Picture a phenylalanine on a helix, with a tyrosine and a tryptophan close by and glutamates all around. That is our site, on a DUF4298 domain-containing protein from Tissierellia, and our binder is a nanobody.

The target, possibly one domain of the protein: MSDARERMEKAKETYAEVVKDNEQLRTTVSFLREAAARLEPLAQYYFEEWLEDLTDLEETEYENEIMNEDAIYTEIADQYELMKQILLIAAKYINDERSY

The starting nanobody: EVQLVESGGGLVQPGGSLRLSCAASGRIDGTYLVGWFRQAPGKGRELVASILTFNDRTYYPDSVEGRFTISRDNAKRMVYLQMNSLRAEDTAVYYCAAVIRDSSGRAGLYWGQGTQVTVSS

The two are predicted to dock like this:
Amino acid sequence: MSDARERMEKAKETYAEVVKDNEQLRTTVSFLREAAARLEPLAQYYFEEWLEDLTDLEETEYENEIMNEDAIYTEIADQYELMKQILLIAAKYINDERSY
Amino acid sequence: EVQLVESGGGLVQPGGSLRLSCAASGRIDGTYLVGWFRQAPGKGRELVASILTFNDRTYYPDSVEGRFTISRDNAKRMVYLQMNSLRAEDTAVYYCAAVIRDSSGRAGLYWGQGTQVTVSS
Repeated sequence: MSDARERMEKAKETYAEVVKDNEQLRTTVSFLREAAARLEPLAQYYFEEWLEDLTDLEETEYENEIMNEDAIYTEIADQYELMKQILLIAAKYINDERSY
Repeated sequence: EVQLVESGGGLVQPGGSLRLSCAASGRIDGTYLVGWFRQAPGKGRELVASILTFNDRTYYPDSVEGRFTISRDNAKRMVYLQMNSLRAEDTAVYYCAAVIRDSSGRAGLYWGQGTQVTVSS
């Protein structure tokens, strides 16, 4: 009797945490879509216009942090590496954790 | 210490083809972006092709789309510009430019000295 109640009360605490985690996971899915969508026009600017604009603006007094030659490329590469990590985590979850 | 050297320019008849090469030398940790520019007499320098090395996506302005092709060979540290169906208005000095991360760990913009392309009958 007390063991069953104690086990269920502990499980209820874990249940509450899982409910919160699932709410965060829903937000995370939406965020991943939004982040990828925001990066795309920045990547397009980088290979279509940025090099020419950089060349034109270097001769002026204009300064902008994305004139730094590492700035845009680093974010493109970083997001790709993060997405690979997310994919691996999700793939392991689906394949491994289904067995309990 | 990083250097870019273009080659392959010359005189060609309208409708002809040329292949420009850009060779990179020095201590290179990575290349982010490569572009080909051209500058005709009395005009500003304009971008005619670029390639994002991350995924090999390319860009061409309308004036050369379908006629010019940028490509690269990482093993040889070479970037190419294939120019087909050349026109008199393509006459210019052509430059390669690259955003290169050197051994210091910082990226910089590097330019070649240019190669002349003349399209004339």

We number sequentially along each chain, without an antibody numbering scheme, and every mutation is in the binder. All the structures and binding effects we discuss are computed rather than measured.

That phenylalanine is the target's F47. The binder's CDR2 gathers around it, while CDR1 and CDR3 reach the target's E69 and D70, and the framework rests against its L51, E52 and T55.

## Round 1: Two leucines

We begin with L33->V and L109->V. Against the target, this form is predicted to perform worse than the starting design.

L33, in CDR1, nestles among the target's Y46, F47, W50 and L51, and L109, in CDR3, also meets L51. Valine is shorter and may not reach as far. The variant has no reliable placement, however, so we cannot see its contacts.

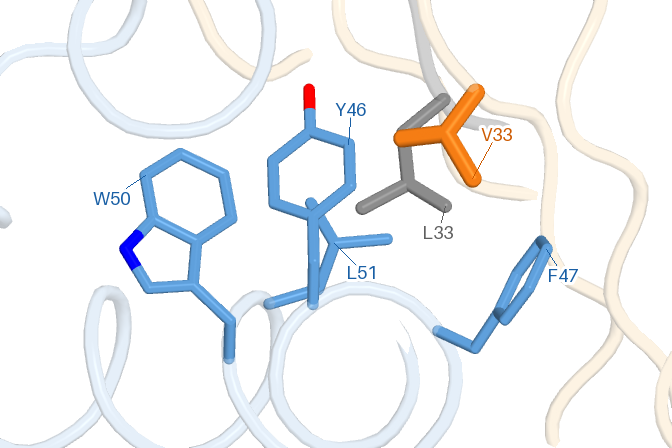
L33->V beside the target's Y46, F47, W50 and L51, with the old side chain gray, the new one orange and target residues blue. These views use one predicted model apiece and draw its polar contacts as dashes; a bond that most other predictions lack is treated as absent in the text.

## Round 2: A leucine and a glycine

L52->Y with G108->L, versus the best design so far: weaker, by prediction.

L52, in CDR2, lies against the target's Y46, F47 and Y73, while G108, in CDR3, only grazes E69. Tyrosine could bury an unpaired hydroxyl among those rings, or leucine could crowd the loop. The pose is too uncertain to say.

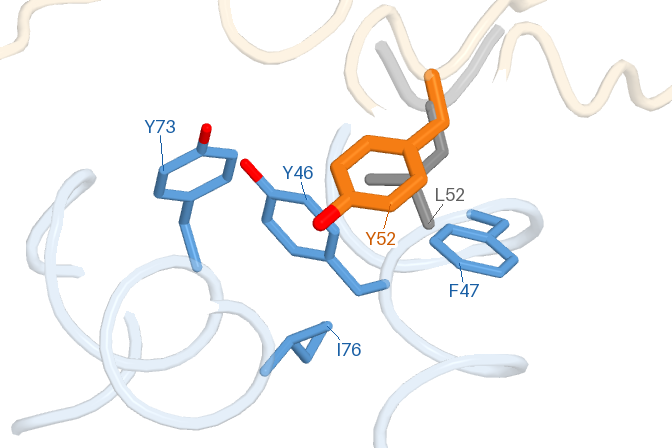
L52->Y with the target's Y46, F47, Y73 and I76.

## Round 3: Small side chains in CDR3

With V99->W and A107->K, predicted engagement of the target wanes sharply.

V99 sits against the target's W50 and E69. A107 also touches E69, and its backbone hydrogen-bonds to D70. Lysine might seem a natural partner for those acids, but both replacements are much larger and may not fit. No dependable pose emerges.

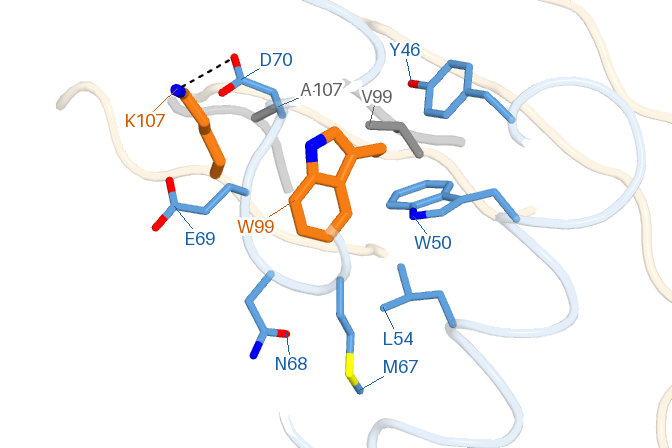
V99->W and A107->K near the target's W50, E69 and D70.

## Round 4: The rings of CDR2

Together, F54->N and Y59->K appear in the prediction to impair binding severely.

F54 covers the target's Y73, I76, A77 and Y80, and Y59 leans on its F47 and E48. Trading both rings for polar side chains probably sacrifices hydrophobic packing, though the variant's position is unresolved.

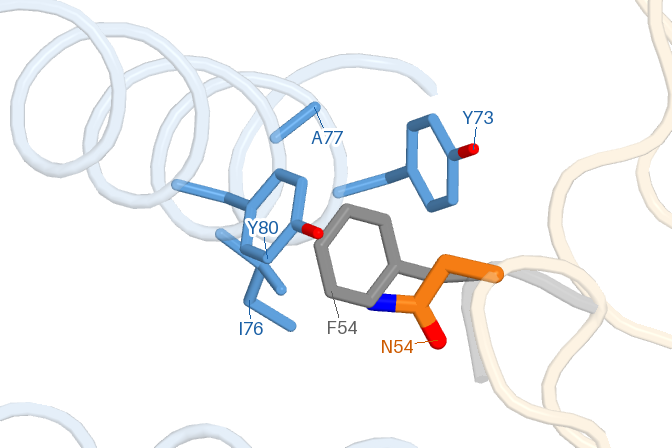
F54->N, with the variant laid onto the earlier design's pose, beside the target's Y73, I76, A77 and Y80.

## Round 5: Polar contacts in CDR2

Next come S50->G and R57->K. This form is expected to perform far worse than the best design so far.

S50 hydrogen-bonds to the backbone of the target's F47. R57 lies against that same residue and forms a salt bridge with E40. Glycine has no hydroxyl, and lysine keeps the charge but lacks arginine's flat guanidinium group. Either loss could matter, and we have no trustworthy pose to consult.

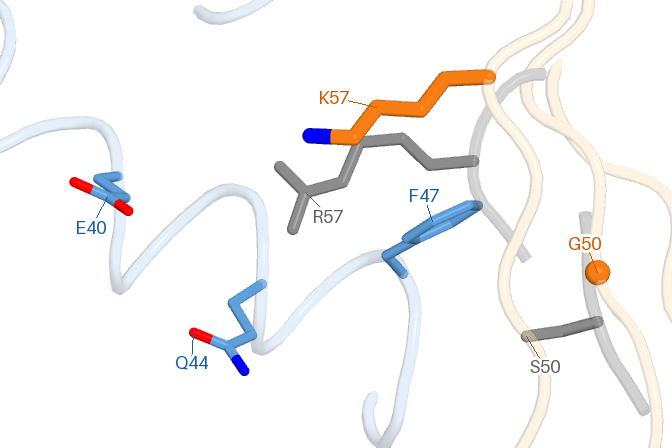
R57->K and S50->G with the target's E40, Q44 and F47.

## Round 6: Positions 54 and 59

F54->Y plus Y59->N, set against the best design so far: weaker predicted binding.

The first adds a hydroxyl beside the target's I76 and A77; the second removes the ring from its F47 and E48. Placement is again doubtful. Both rounds that replace Y59 fall short, but both also change F54, so we cannot divide the blame.

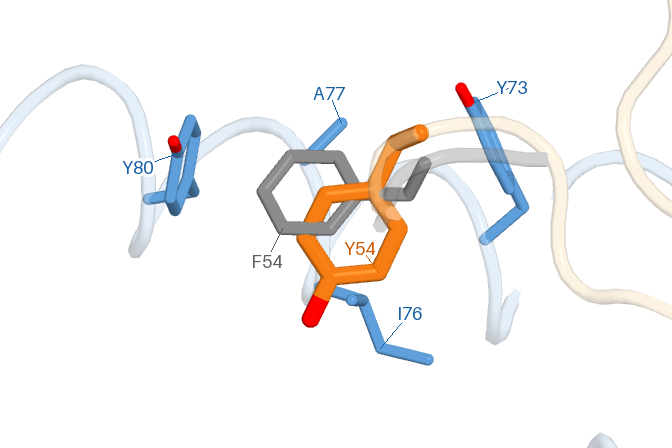
F54->Y with the target's Y73, I76, A77 and Y80.

## Round 7: CDR1 and CDR3 together

Modelled engagement by the Y32->K, L109->F variant drops steeply.

Y32, in CDR1, rests on the target's E69, D70 and Y73 and hydrogen-bonds to D70. Lysine offers a complementary charge but gives up the ring, while phenylalanine at 109 may be too bulky beside the target's L51. The variant never settles convincingly, so these remain guesses.

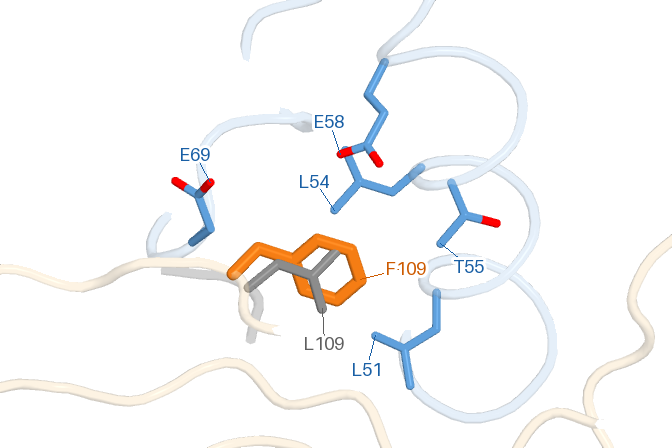
L109->F near the target's L51, L54, T55, E58 and E69.

## Round 8: Moving the polarity

The pair Y32->F and L52->Q appears, by computation, to impair binding.

Phenylalanine cannot make Y32's hydrogen bond to the target's D70, and glutamine brings an amide to where L52 meets Y46, F47 and Y73. Though no firm pose confirms it, we may have removed polarity where it helps and added it where it hurts.

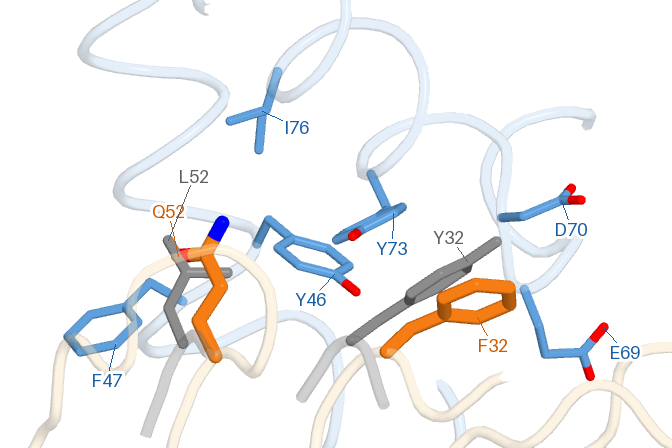
Y32->F and L52->Q with the target's Y46, F47, D70 and Y73.

## Round 9: Backbone and branching

Now take A107->P and L109->I. Predicted performance against the target is worse than for the best design so far.

Proline restricts the backbone and lacks an amide hydrogen, which could disturb A107's bond to the target's D70. Isoleucine shifts the branch of the side chain that meets L51. Neither idea can be checked, since the docking is ambiguous.

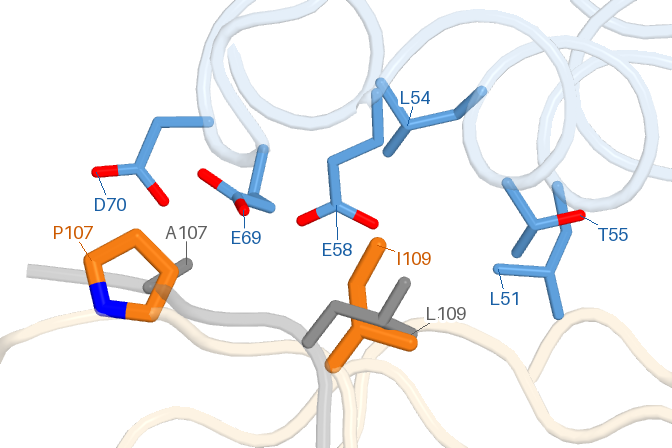
L109->I and A107->P near the target's L51, E69 and D70.

## Round 10: Changing charges

R57->Y with A107->E, versus the best design so far: much weaker in the prediction.

Tyrosine cannot replace R57's salt bridge to the target's E40, and the new glutamate goes where alanine meets E69 and D70. We lack a credible pose, but making the binder more negative plausibly works against so acidic a site.

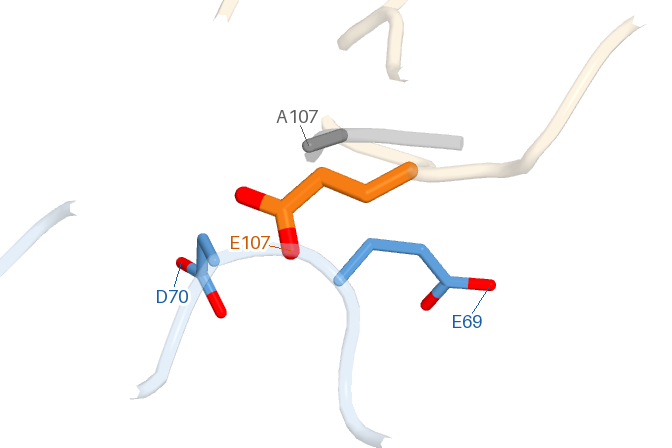
A107->E beside the target's E69 and D70.

## Round 11: Positions 33 and 109

With L33->F and L109->K, computed engagement falls away dramatically.

Phenylalanine may overfill L33's place among the target's Y46, F47, W50 and L51, and lysine brings charge to a hydrophobic contact with L51. The variant cannot be placed with assurance. Neither shrinking nor enlarging L33 has helped, although L109 changes both times.

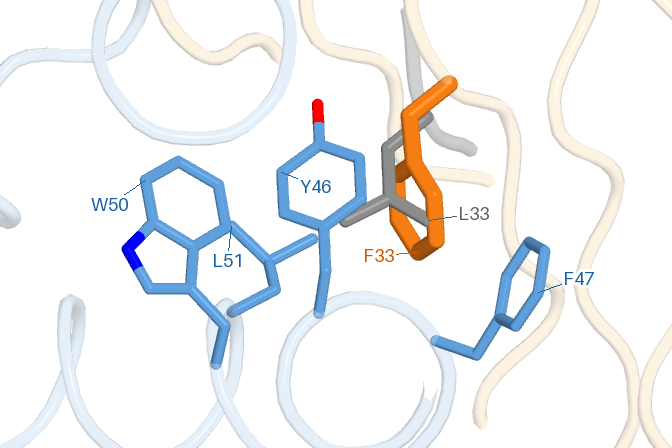
L33->F among the target's Y46, F47, W50 and L51.

## Round 12: Beside the aspartate

Y32->R and R106->K appear to impair predicted binding.

R106, in CDR3, only brushes the target's D70, so suspicion falls more on losing Y32, with its hydrogen bond there and its ring against Y73. The binding geometry is unclear, but as in round 7, added positive charge brings no evident rescue.

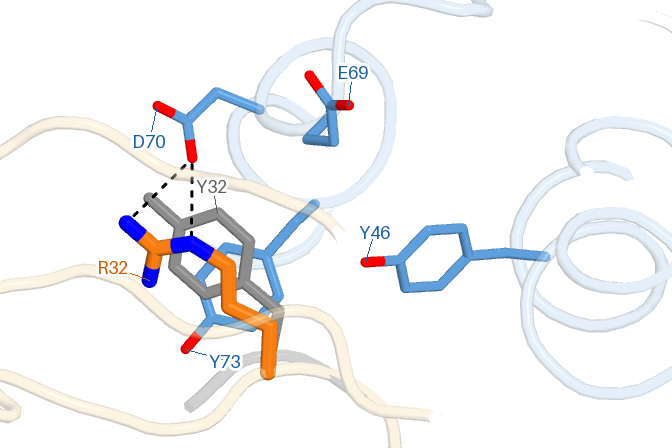
Y32->R with the target's Y46, E69, D70 and Y73.

## Round 13: Positions 32 and 108

The form carrying Y32->F and G108->K is modelled as performing worse than the best design so far, still our starting sequence.

Again we lose the hydroxyl that bonds to the target's D70, while a long side chain replaces the glycine skirting E69. No pose is persuasive. Two setbacks with Y32->F suggest the hydroxyl matters, without isolating it.

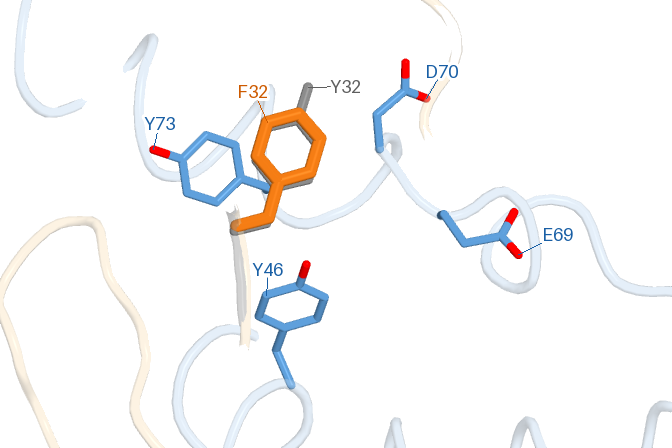
Y32->F with the target's Y46, E69, D70 and Y73.

## Round 14: Positions 52 and 108

L52->F with G108->S, versus the best design so far: stronger, by prediction. We carry both forward.

F52 keeps leucine's contacts with the target's Y46, F47 and Y73 and now reaches I76. S108, like the glycine, scarcely meets E69. The ring is therefore the likelier contributor, though neither mutation is tested alone. Recall that the tyrosine and glutamine variants at 52 lose ground: this patch may want bulk without polarity.

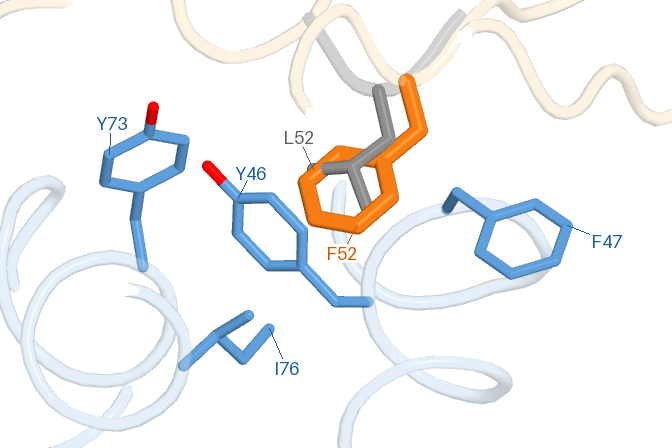
L52->F with the target's Y46, F47, Y73 and I76.

## Round 15: Exchanging side-chain sizes

Adding Y59->S and V99->Y to the new best design makes predicted engagement wane drastically.

Serine removes the ring that lies on the target's F47 and E48. Tyrosine, like tryptophan earlier, may be too large for valine's spot against W50 and E69. We get no secure placement, and keep the round 14 design.

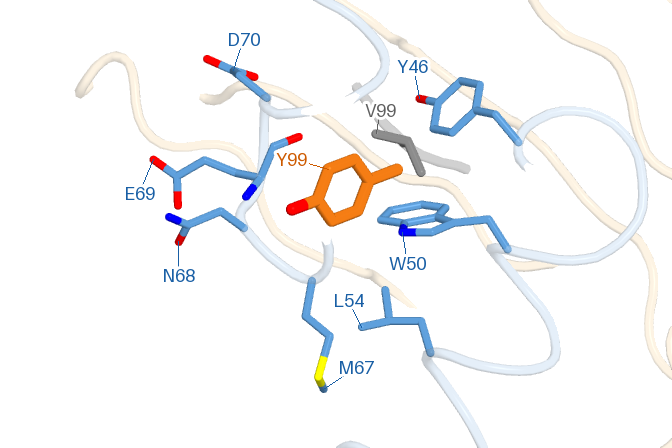
V99->Y near the target's Y46, W50, L54 and E69.

## Round 16: A methyl group apiece

S50->T and V99->I appear, in the model, to improve binding. Both join the best design so far.

T50 retains the hydrogen bond to the backbone of the target's F47. I99 still contacts W50 and E69 and extends to L51, while the binder's L109 eases away from that residue. A modest extension may fill space that a ring would overcrowd, though threonine could contribute too.

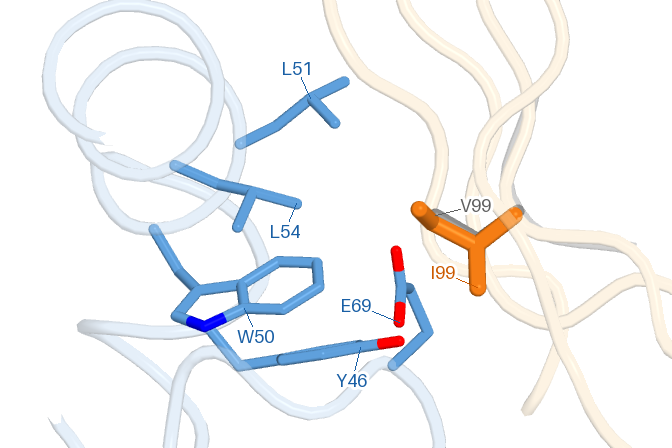
V99->I with the target's Y46, W50, L51, L54 and E69.

## Round 17: Positions 99 and 109

With I99->S and L109->I, the design is predicted to perform far worse than the best design so far.

Serine gives up the hydrophobic side chain that meets the target's W50 and L51. Because L109 now makes only glancing contacts, position 99 is the likelier cause. Still, the pose is uncertain, and L109->I also features in round 9's setback.

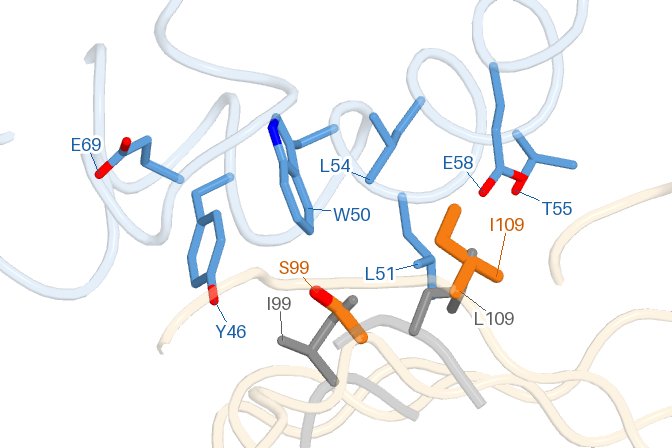
L109->I and I99->S near the target's W50, L51, T55 and E69.

## What the target wants

The best design overall comes from round 16 and carries S50->T, L52->F, V99->I and G108->S: EVQLVESGGGLVQPGGSLRLSCAASGRIDGTYLVGWFRQAPGKGRELVATIFTFNDRTYYPDSVEGRFTISRDNAKRMVYLQMNSLRAEDTAVYYCAAIIRDSSGRASLYWGQGTQVTVSS

It is predicted to bind far better than the start, with moderate confidence in its interface.

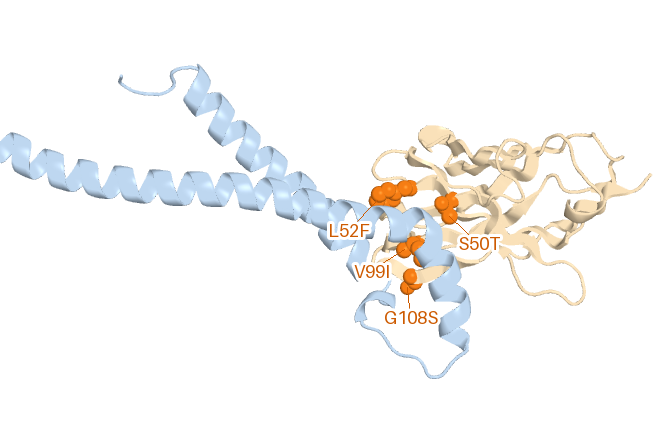
The final complex, with the target pale blue, the binder pale orange and side chains that differ from the start as orange spheres.

Remember that mutations come in pairs, so individual preferences are inferences. The predictions favor nonpolar side chains of the appropriate size over the target's hydrophobic center: the binder's L33 and I99 against W50 and L51, F52 among Y46, F47, Y73 and I76, and F54 reaching to Y80.

Around that center, they favor keeping the binder's Y32 bonded to D70, R57 paired with E40, a small hydroxyl side chain at 50 bonded to F47's backbone, Y59 against F47, and a compact A107 whose backbone meets D70. The framework completes the modelled interface, with F37, L47 and W111 along the target's L51, E52 and T55, and R45 in a salt bridge with its E59.

They disfavor variants with rings or serine at binder position 99, polar groups at 52 or 54, or replacements for L33 or L109. Acidic as this target is, no variant that adds positive charge comes out ahead. What the predictions favor is a slightly fuller hydrophobic fit, with the existing polar contacts preserved.